The starting design was a nanobody that sat against helices and a connecting loop of a bacterial NIF system FeS cluster assembly NifU C-terminal domain-containing protein. All structures and binding outcomes here are computational predictions, not measurements, and would have to be confirmed by experiment.

Target sequence: MAIARRVEEALSDVRRALVADGYELAVQDLPGGTLRIQIEAGPQACAECLVPKEVMLEILRASLDGLFHVGTLELLYPGDVSQMNGGDHA

Starting nanobody sequence: QVQLQESGGGLVQPGGSLRLSCAASGTTISSRNLGWYRQAPGKERELVASIFRGGITTYAESVEGRFTISRDNVKNTLYLQMNSLKPEDTAMYYCRDLYKMSWGQGTQVTVSS

The predicted pose of the binder on its target:
Amino acid sequence: MAIARRVEEALSDVRRALVADGYELAVQDLPGGTLRIQIEAGPQACAECLVPKEVMLEILRASLDGLFHVGTLELLYPGDVSQMNGGDHA
Amino acid sequence: QVQLQESGGGLVQPGGSLRLSCAASGTTISSRNLGWYRQAPGKERELVASIFRGGITTYAESVEGRFTISRDNVKNTLYLQMNSLKPEDTAMYYCRDLYKMSWGQGTQVTVSS
């Protein structure tokens, strides 16, 4: 609860910058301590405005650096696919 | 082709201030996402501040409150104002176009008595 609010506050500037360029940023707190950040392109997204994924990870880690217990950070860019568990029945 | 030139580094005593400049050519900096990195001897390069094309800034916690990133669109120049400098701020400082992966040549900052 306090961690989720702190994460939202820490990411507010990054979210605003992405929204201005036509992207959306979603945050998911996953089981096992993984924080998933998903960036999706909207209809008017500026592709050349989106920094490379490795750079975005650096920005996100710097913005979240003041939060203890930030465990695994998973960043998904537009078009990325989450890892799937093979063997599950539909 | 984007070219970036850092300047303003030097030797300064703890508690002092420096302002780094990054003059850009081949692009208009107001349309770019830019950042300052630093690399201390034996350490990896780390992002210390960024400025998005809309003017939103971000900072590493280690420099927040002491460093300020800004730009002058008329002079086409990115700045890093560094106040309350500490010996651990000693590093080569680089400006960077975050989208194009372009690096400047770097400018040395040494904080020492």
């Amino acid at each position: 609860m306090a961690i989720a609010r702190r994460v939202e506050e820490a990411l507010s500037d990054v979210r605003r910058a992405l929204v201005a360029d036509g992207y959306e940023l979603a945050v998911q707190d996953l089981p096992g301590g993984t924080l998933r950040i998903q960036i999706e392109a909207g209809p008017q997204a500026c592709a050349e405005c989106l920094v490379p994924k490795e750079v975005m990870l650096e920005i996100l880690r710097a913005s979240l650096d003041g939060l203890f217990h930030v465990g695994t950070l998973e960043l998904l860019y537009p078009g990325d696919v989450s890892q799937m568990n093979g063997g599950d029945h539909a | 082709q984007v070219q970036l030139q850092e300047s303003g580094g030097g030797l300064v005593q703890p508690g002092g201030s420096l302002r780094l400049s990054c003059a850009a050519s081949g692009t208009t900096i107001s349309s770019r996402n830019l950042g300052w990195y630093r690399q201390a001897p034996g350490k990896e390069r780390e992002l210390v501040a960024s400025i998005f094309r809309g003017g939103i800034t971000t900072y590493a916690e280690s420099v927040e409150g002491r460093f300020t990133i800004s730009r002058d669109n008329v002079k086409n120049t990115l700045y890093l104002q560094m106040n309350s400098l500490k010996p651990e701020d000693t590093a080569m400082y680089y400006c960077r176009d975050l989208y194009k992966m372009s690096w400047g040549q770097g400018t040395q900052v040494t904080v020492s008595s």

Residues are numbered sequentially along each chain, not by an antibody scheme. The binder's CDR2 lay along the target helix spanning Asp13 to Asp21, while CDR1 and CDR3 met the stretch from Glu48 to Val55. Binder framework residues Tyr37 and Leu47 rested on target Glu58, with Leu47 also reaching Ile59.

The first candidate combined Arg53Lys and Thr57His in CDR2. Arg53 had formed a salt bridge with target Asp21 and leaned on Cys49, whereas Thr57 only grazed Asp13. The pair was disfavored by the calculation. No reliable pose emerged, so it was unclear whether the altered cationic group or the bulkier histidine was responsible.

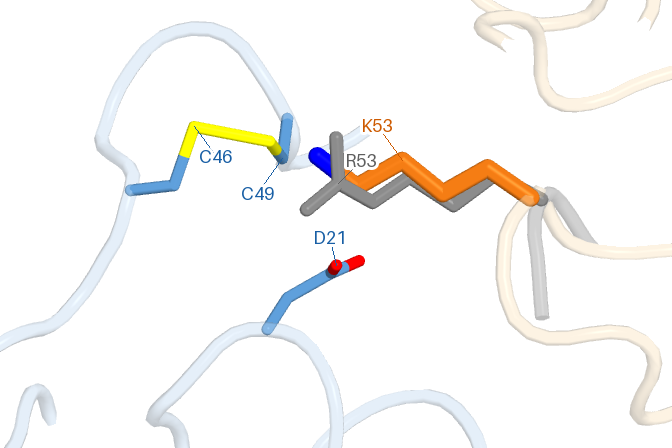
Arg53Lys near target Asp21, Cys46 and Cys49, with the old side chain in gray, the new one in orange and target residues in blue. Each close-up shows one of several predicted models, with close polar atoms joined by dashes; a bond that most other predictions lack is treated as absent in the text.

Phe52Gly and Tyr59Gly removed two CDR2 rings, the former lying against target Ala17 and Ile59 and the latter brushing Ala62. The predicted effect was strongly negative, and the binder could not be placed with certainty. Glycine probably left hydrophobic surface uncovered and loosened the backbone.

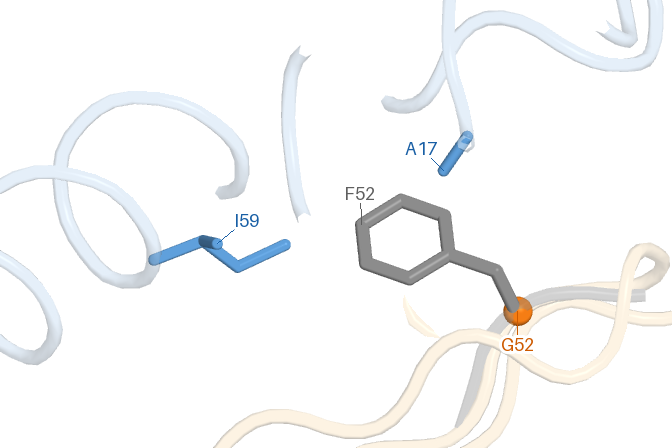
Phe52Gly beside target Ala17 and Ile59, with the models superimposed.

Phe52Leu was paired with Arg53Met, altering the binder's contacts with target Ala17 and Ile59 and with Asp21 and Cys49, respectively. This candidate was predicted to bind much worse and gave no dependable pose. Leucine may not replace a flat ring well, and methionine offers no polar partner for Asp21.

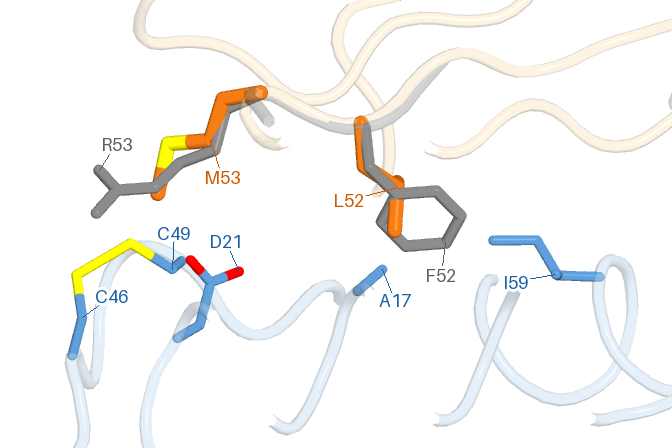
Phe52Leu and Arg53Met among target Ala17, Asp21, Cys46, Cys49 and Ile59, with the models superimposed.

Next came Asn33Val in CDR1 and Tyr99His in CDR3. Asn33 had hydrogen-bonded to the backbone of target Cys49 and touched Val51, while Tyr99 lay against Glu48 and Leu50. The calculation strongly favored the pair, which became the best design so far. Val33 kept only the Val51 contact, but His99 hydrogen-bonded to the Glu48 backbone and nestled against Cys49 and Val51. The smaller polar ring may have fitted this stretch better, although its effect was not isolated.

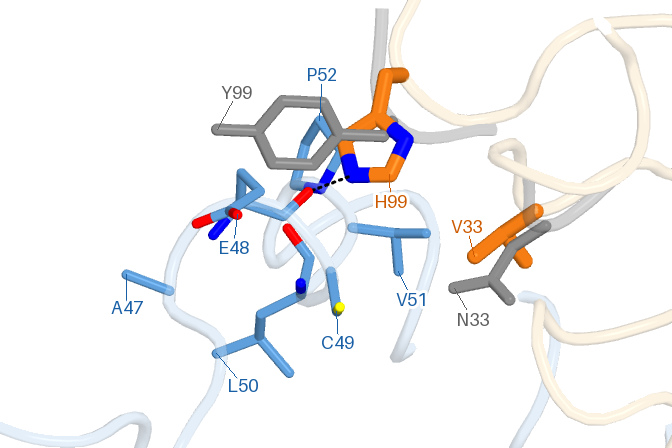
Tyr99His and Asn33Val beside target residues Ala47 to Pro52.

On this new background, Thr57Ser and Thr58Ala trimmed CDR2 residues that had, respectively, skimmed target Asp13 and pressed on Asp13 and Val14. The substitutions were predicted to be tolerated, without a gain, and were not retained. Ser57 still skimmed Asp13, and Ala58 made only faint contact with Val14 and Ser63, suggesting that neither threonine contributed much.

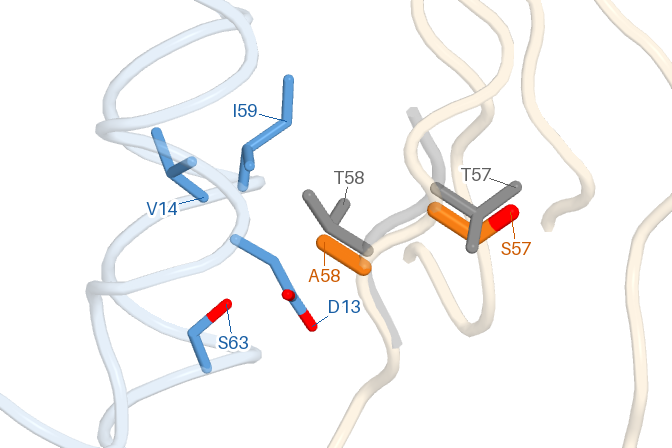
Thr58Ala and Thr57Ser near target Asp13, Val14, Ile59 and Ser63.

Phe52Tyr added a hydroxyl to the ring now resting on target Ala17, and His99Tyr replaced the histidine bonded to the Glu48 backbone. The combination was expected to hurt. Tyr52 stayed on Ala17, while Tyr99 bonded to the Cys49 backbone instead and lay across Cys49, Leu50 and Val51. Binder Leu47 moved from target Glu58 to Ala62, hinting that the larger side chains shifted the fit.

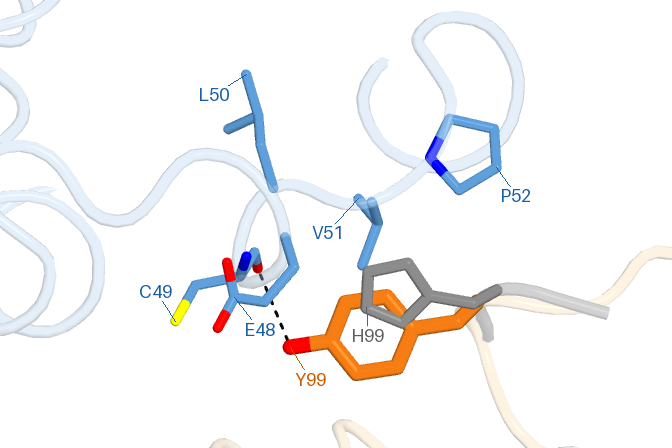
His99Tyr beside target residues Glu48 to Pro52.

Ile56Leu changed a CDR2 residue seated on target Asp13, Arg16 and Ala17, and Arg96Asn changed a CDR3 residue that now only grazed Val55 and Glu58. Together they were predicted to be highly damaging. Leu56 lost Asp13 and Asn96 made no lasting contact, although binder Arg53 regained the salt bridge it lacked in the best design so far, and Met101 reached target Val55. Isoleucine's branching may have suited the helix better, or the loss of positive charge near Glu58 may have mattered.

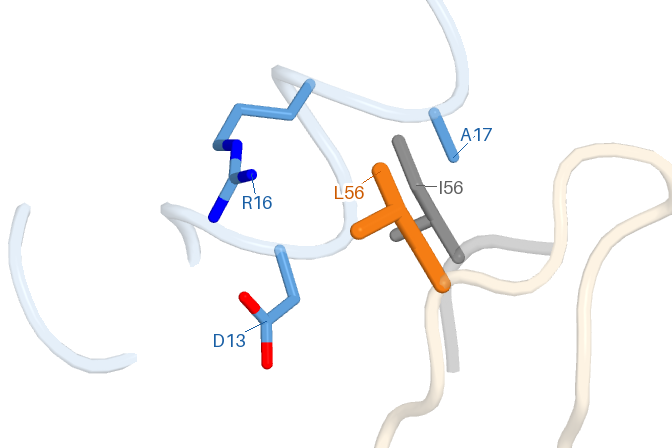
Ile56Leu against target Asp13, Arg16 and Ala17.

Thr58Met lengthened the residue on target Asp13 and Val14, while His99Gly removed the ring bonded to the Glu48 backbone. The predicted effect was negative. Met58 preserved the threonine's contacts, but Gly99 merely brushed Val51 and Pro52, and binder Leu47 left target Glu58. The missing side chain at 99 seemed the likelier explanation.

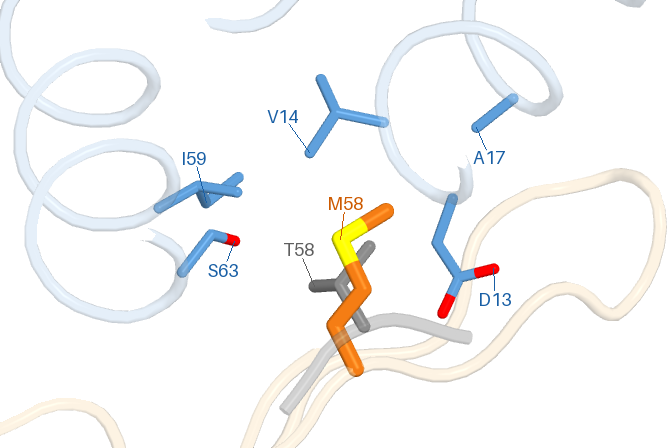
Thr58Met near target Asp13, Val14, Ala17, Ile59 and Ser63.

The same positions received Thr58Lys, beside target Asp13 and Val14, and His99Trp, beside Glu48, Cys49 and Val51. The calculation strongly disfavored this candidate and yielded no trustworthy pose. The indole may have been too large, or the lysine poorly accommodated next to Val14.

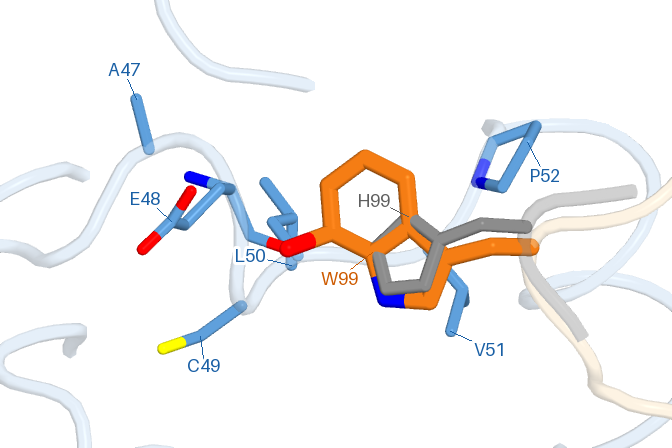
His99Trp beside target residues Ala47 to Pro52.

Ser50Arg replaced a CDR2 serine that lightly touched target Ile59, and His99Arg replaced the ring at Glu48, Cys49 and Val51. The candidate was predicted to bind far worse, and its placement was uncertain. A long, charged side chain at binder position 50 plausibly crowded the hydrophobic Ile59.

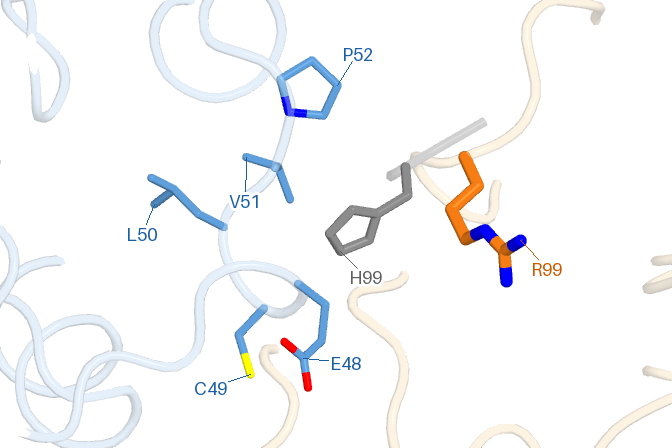
His99Arg beside target residues Glu48 to Pro52, with the models superimposed.

Arg53Gln was combined with His99Lys. In the best design so far, Arg53 leaned on target Cys49 without its original salt bridge, and His99 bonded to the Glu48 backbone. The predicted effect was neutral, and neither substitution was kept. Gln53 grazed Asp21 and Cys49, and binder Ile56 lost target Asp13, but Lys99 preserved both the hydrogen bond and the Val51 contact. Lysine could apparently stand in for histidine, and a charge at position 53 seemed dispensable here.

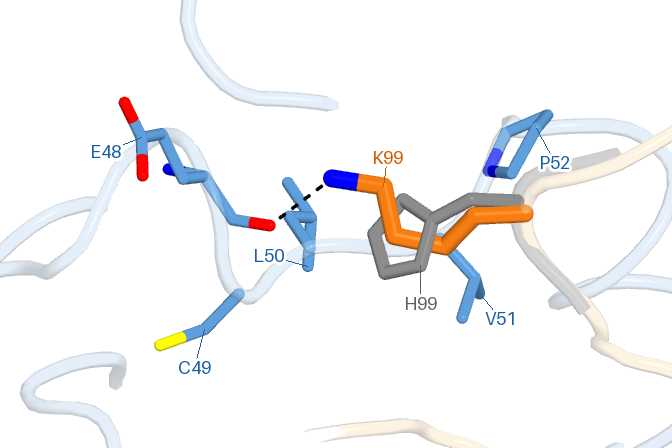
His99Lys beside target residues Glu48 to Pro52.

Ile56Phe placed a ring where isoleucine had met target Asp13, Arg16 and Ala17, and His99Asn shortened the residue at Glu48, Cys49 and Val51. The pair was predicted to be damaging. Phe56 exchanged Asp13 for Ala20, while Asn99 made only glancing contacts from Glu48 to Pro52. Asparagine, though polar, may have lacked the reach to engage this stretch.

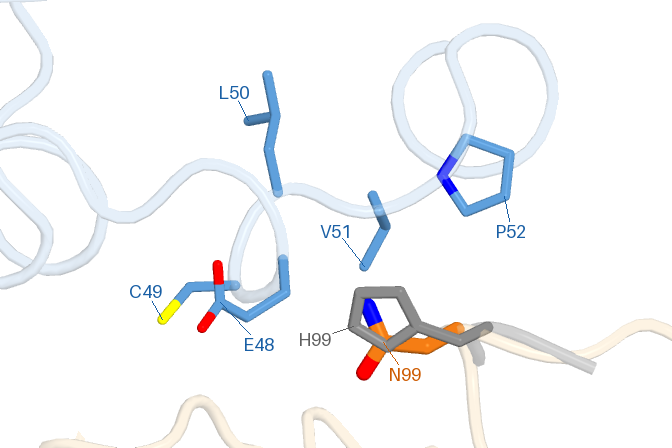
His99Asn beside target residues Glu48 to Pro52.

Phe52Ile and Ile56Thr altered both CDR2 residues covering target Ala17, the latter of which also touched Asp13 and Arg16. They were disfavored by the calculation. The binder adopted a different pose, with Ile52 on Val55 and Glu58 and Thr56 making no persistent contact. The original pair had probably anchored CDR2 to its helix.

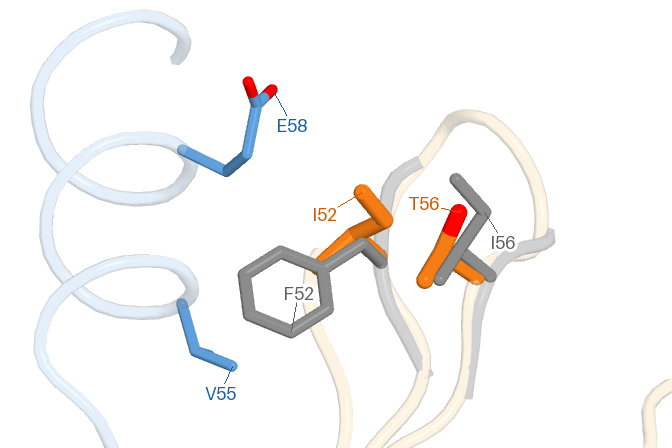
Phe52Ile and Ile56Thr with target Val55 and Glu58, with the models superimposed.

Tyr59Trp and Arg96Thr changed residues in light contact with target Ala62 and Ser63 and with Val55 and Glu58, respectively. This candidate was predicted to bind worse. Trp59 added only a faint touch on Asp13, and Thr96 had no stable partner. Again binder Arg53 recovered its salt bridge and Met101 reached target Val55, so the contacts explained little, though Arg96 may have complemented the acidic surface.

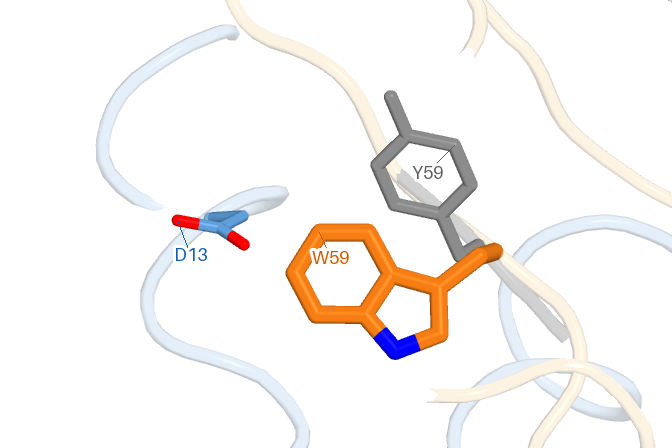
Tyr59Trp near target Asp13.

Ser50Arg, next to target Ile59, was also combined with His99Ile, next to Glu48, Cys49 and Val51. The substitutions were expected to hurt considerably, and no convincing pose was found. The similar result for both Arg50 candidates cast suspicion on that residue, but isoleucine also lacks histidine's hydrogen-bonding side chain.

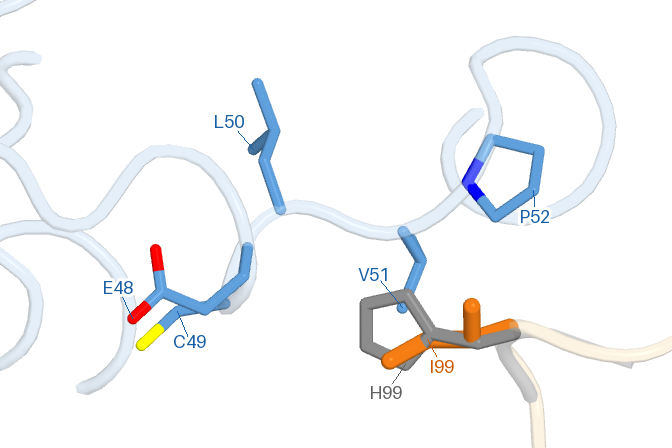
His99Ile beside target residues Glu48 to Pro52, with the models superimposed.

Gly54Ser in CDR2 and Met101Lys in CDR3 changed residues that had no consistent contact with the target. The pair was predicted to be advantageous and became the best design so far. Ser54 brushed target Ala20 and Asp21, and Lys101 brushed Glu54. Such light contacts hardly accounted for the gain, although a small hydroxyl and a positive charge could suit these acidic edges.

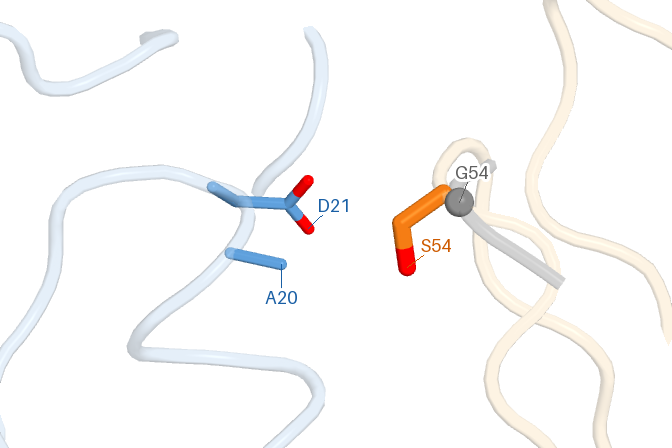
Gly54Ser near target Ala20 and Asp21.

Val33Asn restored the original residue where valine touched target Val51, and Ser50Asn enlarged the serine that grazed Ile59. The predicted effect was positive, and both were carried forward. Asn33 recovered its hydrogen bond to the Cys49 backbone and kept Val51, while Asn50 settled against Ile59. Binder Phe52 also reached target Ile59, and Arg53 leaned on Asp21. Binder His99 gave up Val51 and its Glu48 hydrogen bond for contact with Pro52. Closer packing around Ile59 and the restored bond probably outweighed those losses.

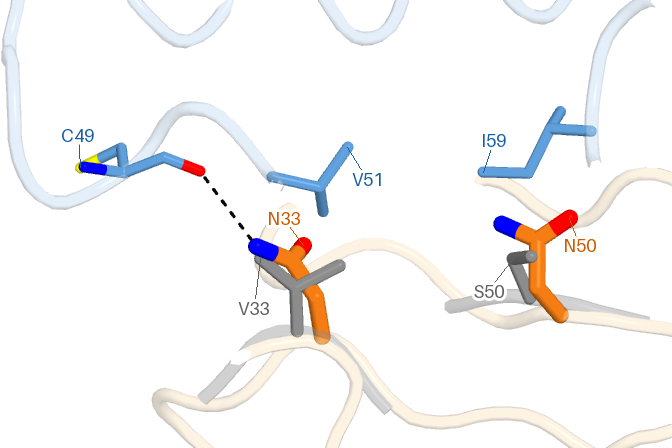
Val33Asn and Ser50Asn with target Cys49, Val51 and Ile59.

In this background, Ile56Phe, at target Asp13, Arg16 and Ala17, was paired with Leu98Asn, a CDR3 substitution at Val51 and Val55. The calculation strongly disfavored them. Phe56 exchanged Arg16 for Val14, and Asn98 lost Val55. Binder Tyr37 lost its hold on target Glu58, Arg53 no longer leaned on Asp21, and Glu61 approached the like-charged target Asp65. New contacts from binder Thr58 to target Ile59 and from His99 to Glu48 did not compensate. An amide on a hydrophobic patch and a bulkier ring on the helix may both have unsettled the interface.

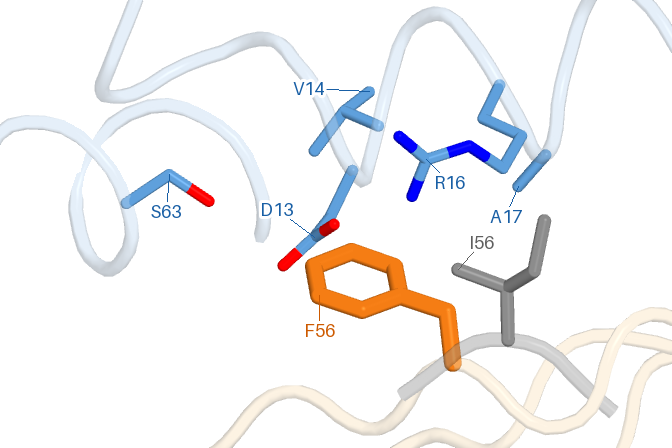
Ile56Phe near target Asp13, Val14, Arg16, Ala17 and Ser63.

Ser54Tyr enlarged a residue skimming target Ala17 and Ala20, while Leu98Ala shortened the one covering Val51 and Val55. The candidate was predicted to bind worse. Tyr54 rested on Ala20 and Ala98 still met both valines, but binder Arg53 and Thr58 lost their packing against target Asp21 and Asp13, respectively. Alanine presumably buried less surface, and tyrosine may have displaced its neighbors.

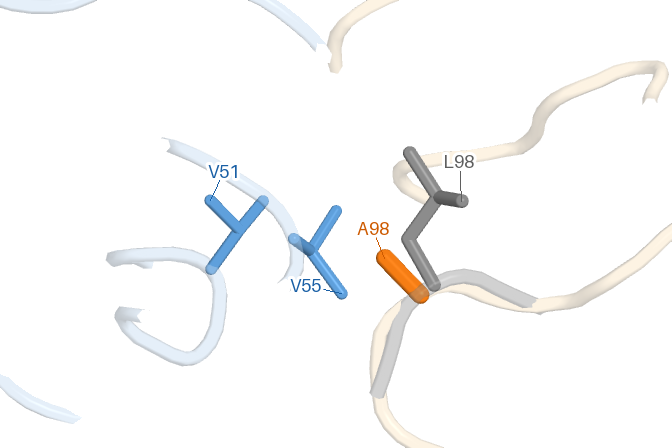
Leu98Ala against target Val51 and Val55.

The best design overall differed from the start by Ser50Asn, Gly54Ser, Tyr99His and Met101Lys, with position 33 back at asparagine. It was predicted to bind far better than the starting nanobody, and its interface was modelled with confidence.

Final nanobody sequence: QVQLQESGGGLVQPGGSLRLSCAASGTTISSRNLGWYRQAPGKERELVANIFRSGITTYAESVEGRFTISRDNVKNTLYLQMNSLKPEDTAMYYCRDLHKKSWGQGTQVTVSS

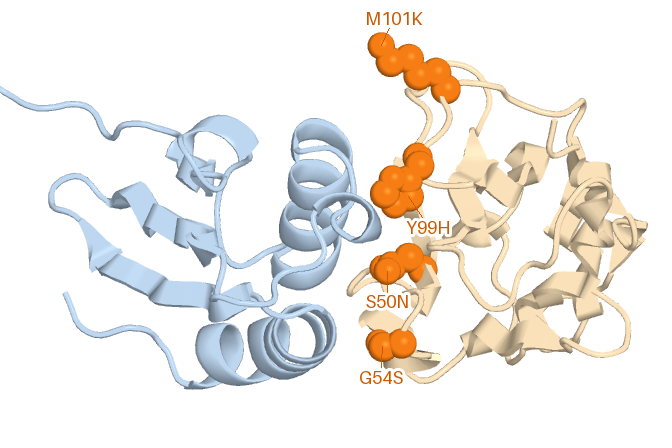
The final complex, with the target in pale blue, the binder in pale orange and side chains that differ from the start as orange spheres.

Because substitutions came in pairs, individual preferences remain inferences. The predictions favored hydrophobic cover from binder Phe52 over target Ala17 and Ile59, from Ile56 along Asp13, Arg16 and Ala17, and from Leu98 over Val51 and Val55. Every candidate that changed one of these binder residues was disfavored. Polar support came from binder Asn33 at the target's Cys49 backbone, Tyr37 at Glu58 and Arg53 at Asp21, although glutamine at 53 was tolerated in one pairing.

The calculations also favored a compact amide at binder position 50, histidine or possibly lysine at 99, serine at 54 together with lysine at 101, and keeping Arg96. They argued against arginine at 50 beside target Ile59, against larger aromatic rings or very small residues at 99, and against reshaping the hydrophobic anchors at binder positions 52, 56 and 98.